# Fitting a nanobody to a mixed polar and nonpolar surface

A surface that mixes charged, polar and nonpolar groups poses a chemical problem: a binder must cover the nonpolar atoms without stripping water from polar groups for which it offers no partner. The target here, a CAP domain-containing protein from Actinomycetes, presents such a surface across a helix, a strand and their adjoining loops. The binder is a nanobody of 115 residues.

Target sequence: MSAAESELVDALNERRRAMGLVEVRLRSDETQQAGTCAQKNLVNKTLSHCGHEVLFKGRSGSTPAQIMTVWFNSPLHRQALTYANSRNAGPAIAIDDDGTLVAALAIDY

Starting nanobody: QLQLVESGGGLVQAGGSMRLSCAASRNLINFIVGWHRQAPGKQRELVAKILNQYTEYADSVKGRFTISRDNTKNTVYLQMNSLKVEDTAVYYCAAFDQRLGKKYWGQGTQVTVSS

Predicted complex (target, then binder):
């Protein structure tokens, strides 16, 4: 778990707390799902869902706060991240030497 | 600091096969590892790369070359089949540390394909 990946979940929980929602916890199932999906999309140069997760593709300089802002500015991504019954999440950030970053956040619902 | 040492290059006839090895001084779990090549008078080009089970190949080598890894030996391989004269180049192993954003290069190994 990198510092940036931890920051991604922290940023989600800030938004969830501000909305009166229960914070999500890190869980290995979601973390593995997110990791697999981010790595696959990074190497294959795609942006295809693998399961129930939000995805971001951008530059390697993108910060967790910027990524979370992009997701929350998108109604469908925001909805996926703000279900009241969600309890568990897992982040992943994968970076290639060509300046590409893929981030994924898997969440239960 | 990561060190990469390539081996396995040499002279081979067209149509032949050769396997290159890239031995790393430590595990490569969080690294994207790739083989690049540089032919005389040309720019260095990516040949193949691997991250965990996911691989990508240059169009010119698809179906002929296979990249693989052995995590127990900290080694990445390039199996080259159906070699062509145009595959003649110095082949370089590169590893990209996703955590630090840093790329490491080996010294290179010469592959010469004769007709």
């Amino acid at each position: 778990m990198s510092a940036a990946e931890s920051e991604l979940v922290d940023a989600l929980n800030e938004r969830r707390r501000a909305m009166g929602l229960v914070e999500v916890r890190l869980r290995s199932d979601e973390t593995q799902q997110a990791g697999t999906c981010a790595q696959k999309n990074l190497v294959n140069k795609t942006l295809s869902h693998c399961g129930h997760e939000v995805l971001f593709k951008g530059r390697s300089g993108s910060t967790p706060a910027q990524i979370m802002t992009v997701w929350f500015n998108s109604p469908l991504h925001r909805q996926a991240l703000t279900y009241a019954n969600s309890r568990n999440a897992g982040p992943a950030i994968a970076i290639d030497d060509d300046g590409t970053l893929v981030a994924a956040l898997a969440i239960d619902y | 600091q990561l060190q990469l040492v390539e081996s396995g290059g040499g002279l081979v006839q067209a149509g032949g096969s050769m396997r290159l090895s890239c031995a790393a001084s430590r595990n490569l779990i969080n690294f994207i590892v790739g083989w690049h090549r540089q032919a005389p008078g040309k720019q260095r080009e990516l040949v193949a790369k691997i991250l965990n089970q996911y691989t990508e190949y240059a169009d010119s080598v698809k179906g002929r070359f296979t990249i693989s890894r052995d995590n127990t030996k900290n080694t990445v391989y390039l199996q080259m089949n159906s070699l062509k004269v145009e595959d003649t180049a110095v082949y370089y192993c590169a590893a990209f540390d996703q955590r630090l954003g840093k790329k490491y290069w080996g010294q290179g190994t010469q592959v010469t394909v004769s007709s």

Numbering runs sequentially along each chain and follows no antibody scheme. All structures and effects described here come from computation, with interfaces scored rather than tested by experiment.

At the start, the nanobody's CDR2 lies against target helix residues Q39, K40 and V43, while CDR3 meets target I95, D96 and D97. Each step alters the parent sequence, meaning the best design so far, and only a variant that surpasses it is carried forward.

## Contacts along the strand and helix

The first step, Q98M, is predicted to bind worse than the starting sequence. In CDR3, Q98 forms a hydrogen bond to the backbone of target I95. Methionine has a similar reach but no amide, so loss of that bond is a likely cause, although the variant cannot be placed reliably on the target.

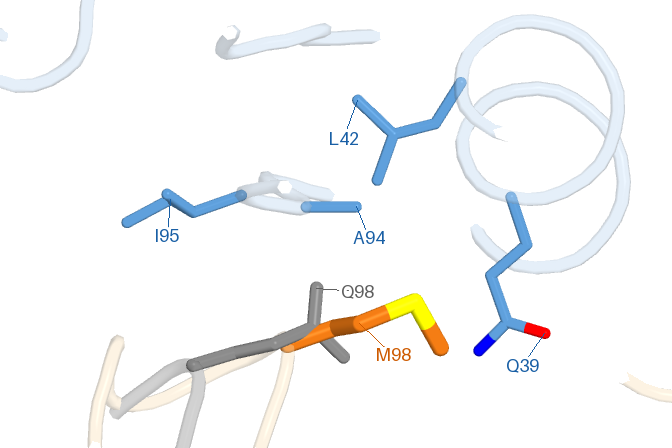
Q98M is shown near target Q39, L42, A94 and I95, with the old side chain in gray, the new one in orange and target residues in blue. Throughout, dashed lines are the polar contacts of just the one model drawn; a bond that most other predictions lack is treated as absent in the text.

K103S, also in CDR3, comes out behind in the prediction. The lysine lies against target D97 and forms a salt bridge with it. The modelled arrangement with serine is uncertain, but a short, neutral side chain would be expected to give up both the reach and the charge pairing.

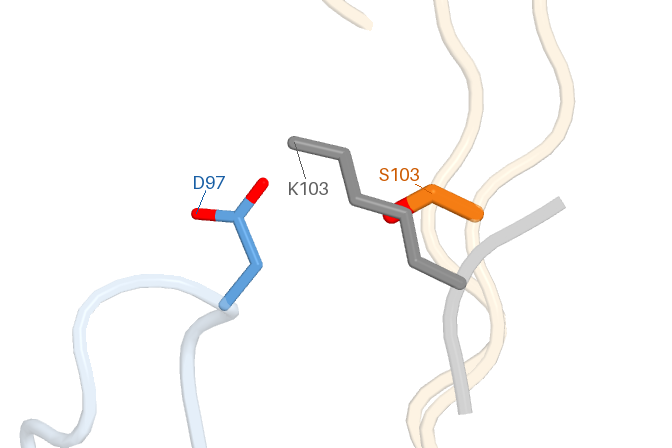
K103S is shown beside target D97.

The paired CDR2 substitutions L51D/T55R are disfavored by the calculation. Binder L51 rests on target Q39 and V43, whereas T55 only grazes target V43 and N44. Placing a carboxylate against valine is plausibly costly, but with simultaneous changes and no dependable model of the complex, neither substitution can be assigned the blame.

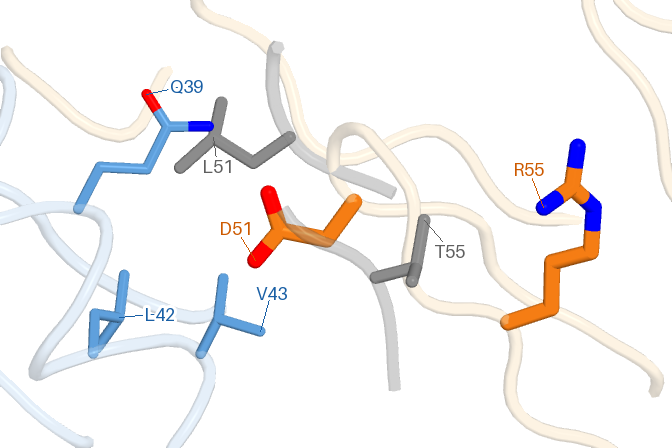
L51D/T55R appears with target Q39, L42 and V43.

With F96Y, the score is essentially unchanged, and the parent sequence stays. Binder F96 in CDR3 contacts target I95, D96 and D97; tyrosine keeps the contacts with the aspartates but not with I95. The added hydroxyl appears to be tolerated at this polar edge without offering a net benefit.

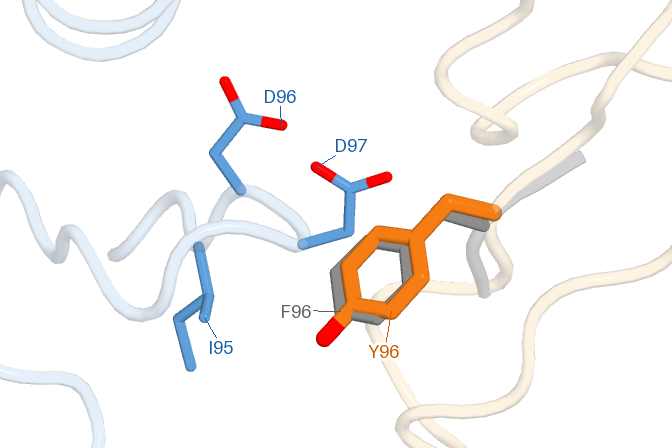
F96Y is drawn against target I95, D96 and D97.

T55P is inferior by the score. The binder's threonine has only glancing contact with target V43 and N44, and the proline variant yields no trustworthy binding geometry, so contacts explain little. Proline restricts the backbone and removes its amide hydrogen, which may disturb the shape of CDR2.

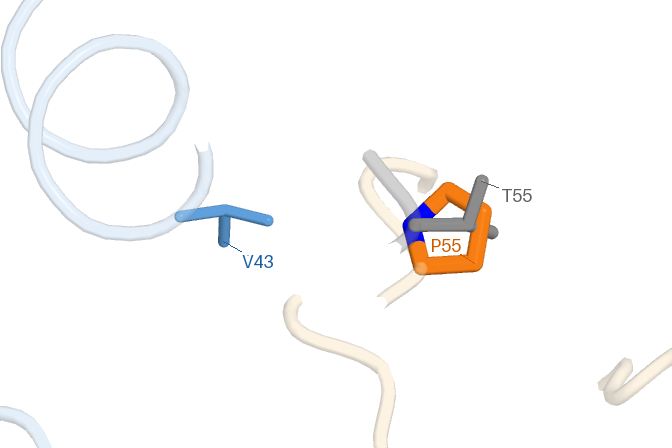
T55P is shown near target V43.

## The helix face and its adjoining loop

Y54F comes out far ahead in the prediction and becomes the parent sequence. Tyrosine at this CDR2 position lies across target Q39, K40 and V43. Phenylalanine preserves those contacts and also reaches target T36. Glutamine and lysine have polar tips, but their methylene groups can join valine and the methyl of threonine in a nonpolar surface. Without its hydroxyl, the ring probably settles onto that surface more easily.

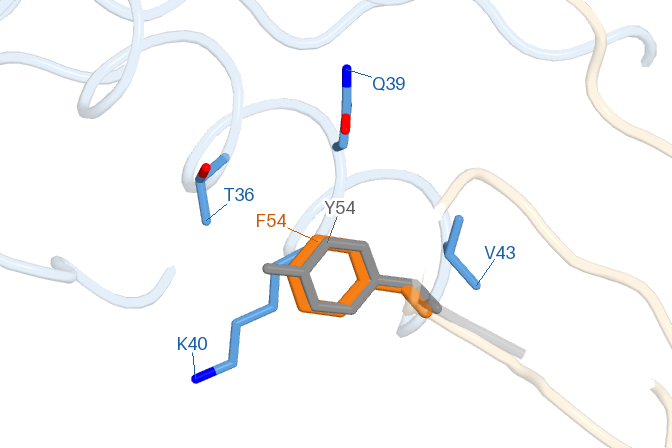
Y54F is shown with target T36, Q39, K40 and V43.

The next substitution, E56L, is superior by the score and is carried forward with F54. Glutamate in this part of CDR2 merely brushes target V43 and N44, while leucine lies against target K45 in the loop beyond the helix. The gain may come from covering the hydrocarbon stem of the lysine: a charged residue does not always call for an oppositely charged partner.

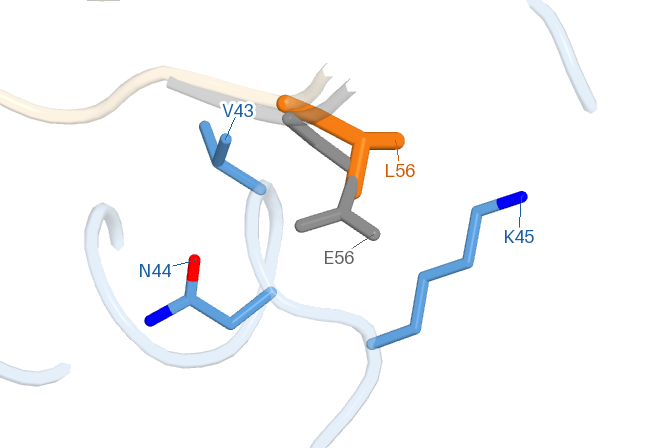
E56L appears beside target V43, N44 and K45.

F54L is predicted to bind far worse than this new parent sequence. Leucine still meets target Q39, K40 and V43 but loses T36. Nonpolar character alone therefore seems insufficient, and the length and flat face of the ring may be needed to span the helix surface.

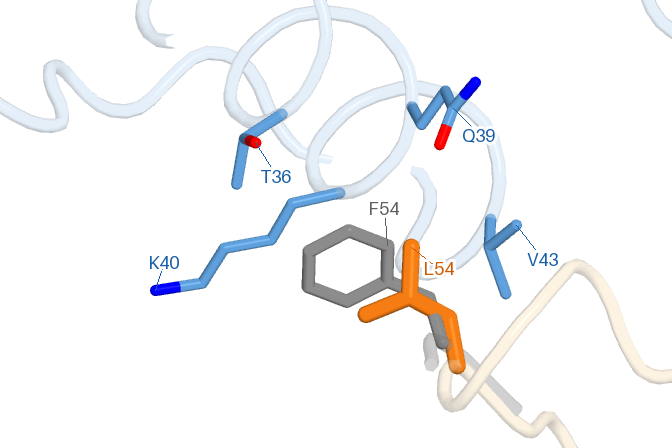
F54L is drawn with target T36, Q39, K40 and V43.

At the same position, F54N is disfavored by the calculation. The small, polar asparagine retains target K40 and V43 but gives up T36 and Q39, consistent with a need for broad coverage. The contacts do not explain why its penalty is milder than that of leucine.

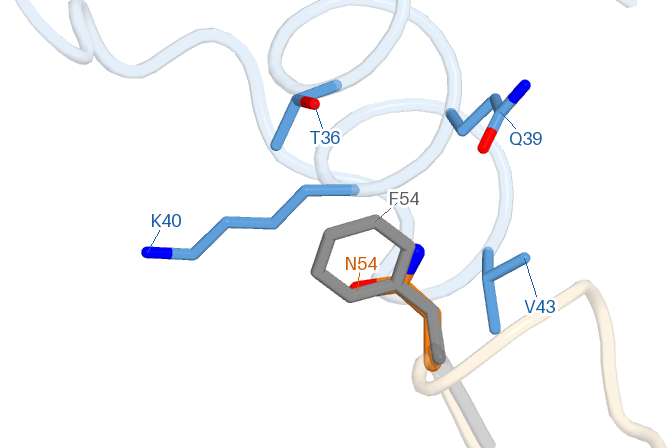
F54N is shown against target T36, Q39, K40 and V43.

## Around target D96 and Q39

In CDR1, I32N comes out behind the parent sequence in the prediction. Isoleucine sits against target D96, and asparagine replaces that packing with a hydrogen bond to the same residue. A new hydrogen bond need not be a gain, since both partners must surrender bonds to water; here it may fail to repay that cost and the lost packing.

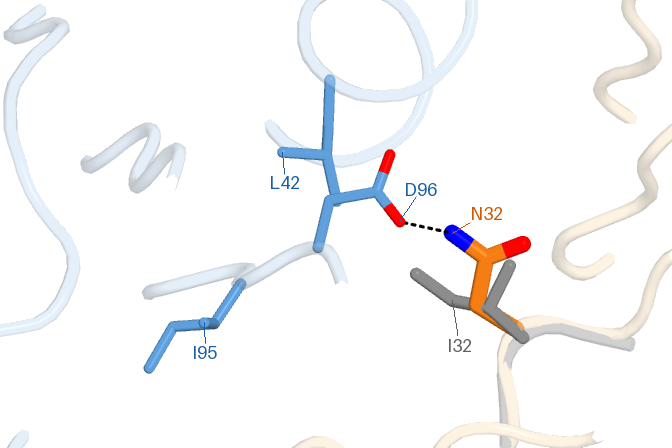
I32N appears with target L42, I95 and D96.

K49T/N52S is far inferior by the score. In the parent sequence, binder K49 forms a salt bridge with target D96, and binder N52 forms a hydrogen bond with target Q39. Both replacements are shorter, and threonine carries no charge. The calculation finds no convincing placement for the variant, and the contributions of the two substitutions cannot be separated.

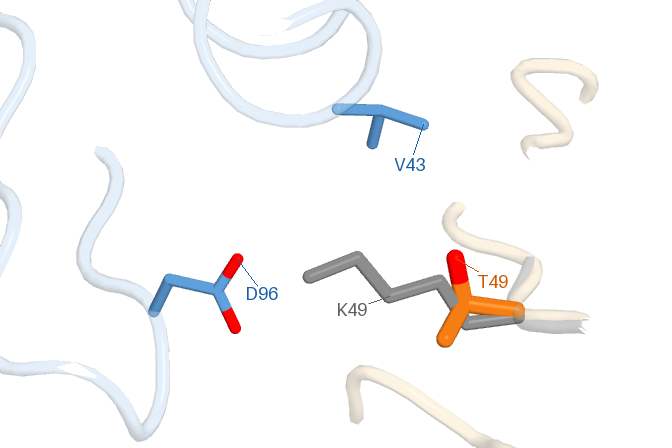
K49T is shown near target V43 and D96, with the variant superimposed on the earlier design's pose.

The reversion F54Y is predicted to bind worse. Tyrosine again touches target Q39, K40 and V43 without reaching T36, so the preference for phenylalanine holds with binder L56 present. Tyrosine, leucine and asparagine all lack the T36 contact, which suggests that it marks a well-seated side chain.

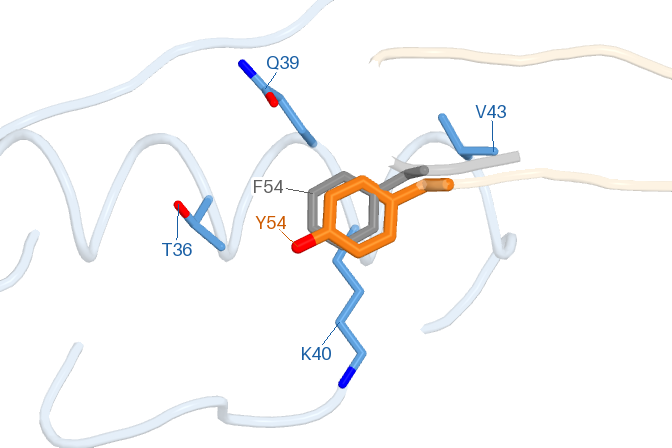
F54Y is drawn beside target T36, Q39, K40 and V43.

N52Q/F96L is favored by the calculation, and both substitutions enter the parent sequence. Binder Q52 lies against target Q39 in place of the hydrogen bond made by asparagine. Binder L96 meets target I95, D96 and D97 just as phenylalanine does, while binder I32 loses its contact with D96. These contacts offer no clear reason for the gain. A subtle improvement in fit is possible, but the credit belongs to the pair.

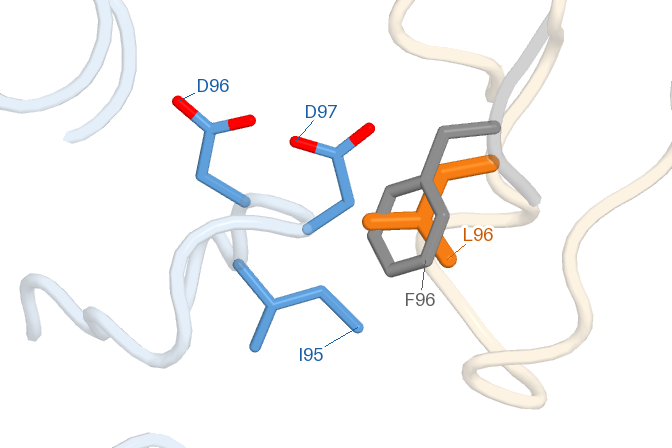
F96L is shown with target I95, D96 and D97.

## Between target I95 and the helix

G101L falls far behind in the prediction. Glycine in CDR3 scarcely reaches target I95, whereas leucine presses against it. Elsewhere, binder I32 regains target D96, but binder Q52 loses its packing with Q39 and binder L96 loses I95. The added bulk, or the loss of glycine's backbone freedom, may shift the nanobody so that a local contact comes at the expense of the wider fit.

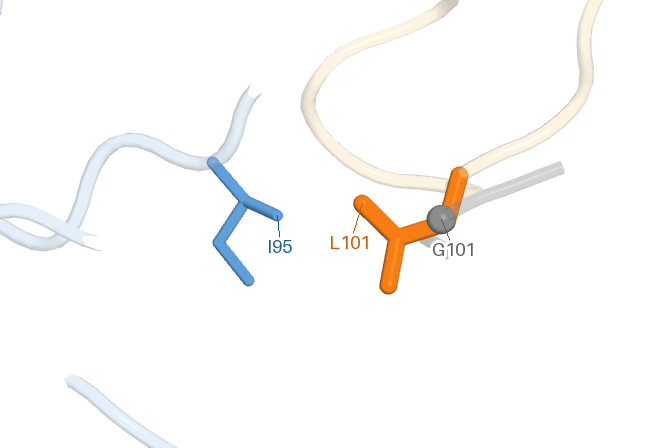
G101L appears next to target I95.

For L96F/Q98M, predicted binding is much worse. The restored phenylalanine touches the same target residues as leucine, and binder I32 again meets target D96. Methionine, however, loses the glutamine's hydrogen bond and packing with target I95, and only skims Q39, L42, A94 and I95. The earlier result for Q98M alone suggests that it contributes, although this step does not isolate its share.

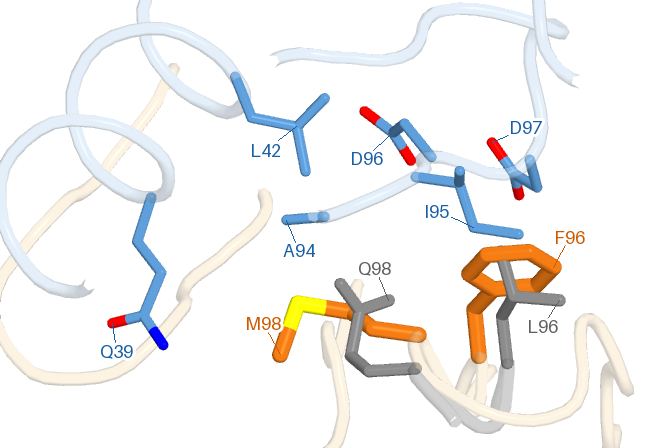
L96F/Q98M is drawn with target Q39, L42, A94, I95, D96 and D97.

Q98Y is strongly disfavored by the calculation. Tyrosine forms a hydrogen bond to target Q39 and lies against Q39 and A94, while its backbone bonds to that of target I95. Yet neither it nor binder L96 now packs against I95, and binder Q52 exchanges its packing with Q39 for a hydrogen bond. Together with the methionine result, this suggests that a slender amide fits beside the strand in a way that other contacts do not readily replace.

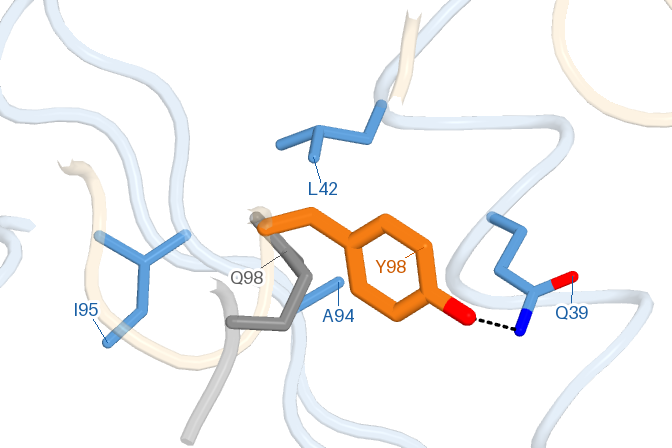
Q98Y is shown among target Q39, L42, A94 and I95.

L51N proves far inferior by the score. The binder's leucine covers target Q39 and V43, and no reliable bound arrangement emerges with asparagine. The two side chains are not greatly different in size, so the likely problem is a polar amide where the valine needs a nonpolar neighbor. The result for L51D/T55R agrees with this reading.

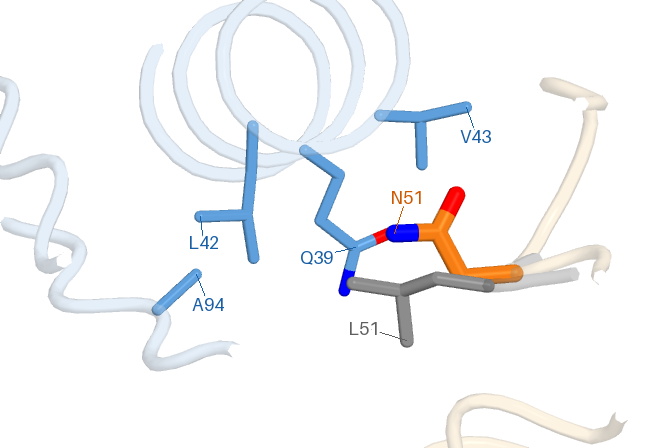
L51N appears with target Q39, L42, V43 and A94.

## The interface as a whole

The best design carries N52Q/Y54F/E56L/F96L. It is predicted to bind far better than the starting nanobody, and its interface is modelled with confidence.

Final sequence: QLQLVESGGGLVQAGGSMRLSCAASRNLINFIVGWHRQAPGKQRELVAKILQQFTLYADSVKGRFTISRDNTKNTVYLQMNSLKVEDTAVYYCAALDQRLGKKYWGQGTQVTVSS

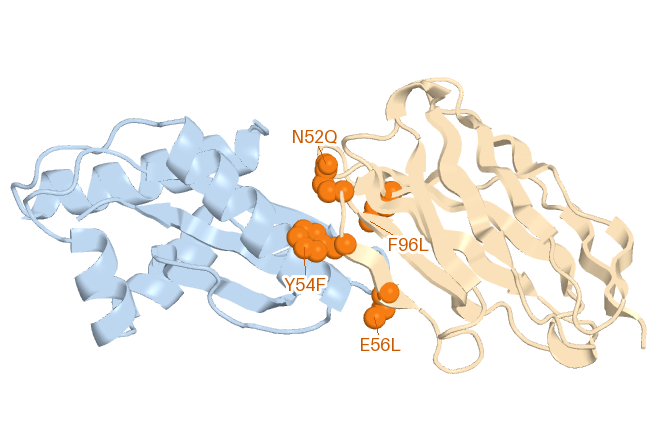
The whole final complex is shown with the target in pale blue, the binder in pale orange and the side chains that differ from the start as orange spheres.

Along the target's helix, the predictions favor nonpolar coverage from CDR2: phenylalanine at binder position 54 across T36, Q39, K40 and V43, leucine at 51 over Q39 and V43, and leucine at 56 against the neighboring K45. Along the target's strand and acidic loop, they favor specific polar partners: glutamine at binder position 98 for the I95 backbone and lysine at 103 for D97. Binder K49 pairs with target D96, although it is varied only alongside another substitution. Likewise, binder Q52 and L96 are supported as a pair, lying against target Q39 and I95 to D97 respectively.

The predictions argue against a hydroxyl or a smaller side chain at binder position 54, polar replacements at 32 and 51, proline at 55, added bulk at 101, and loss of the glutamine at 98 or the lysines facing the aspartates. They favor an added contact when it leaves the existing fit to both helix and strand intact.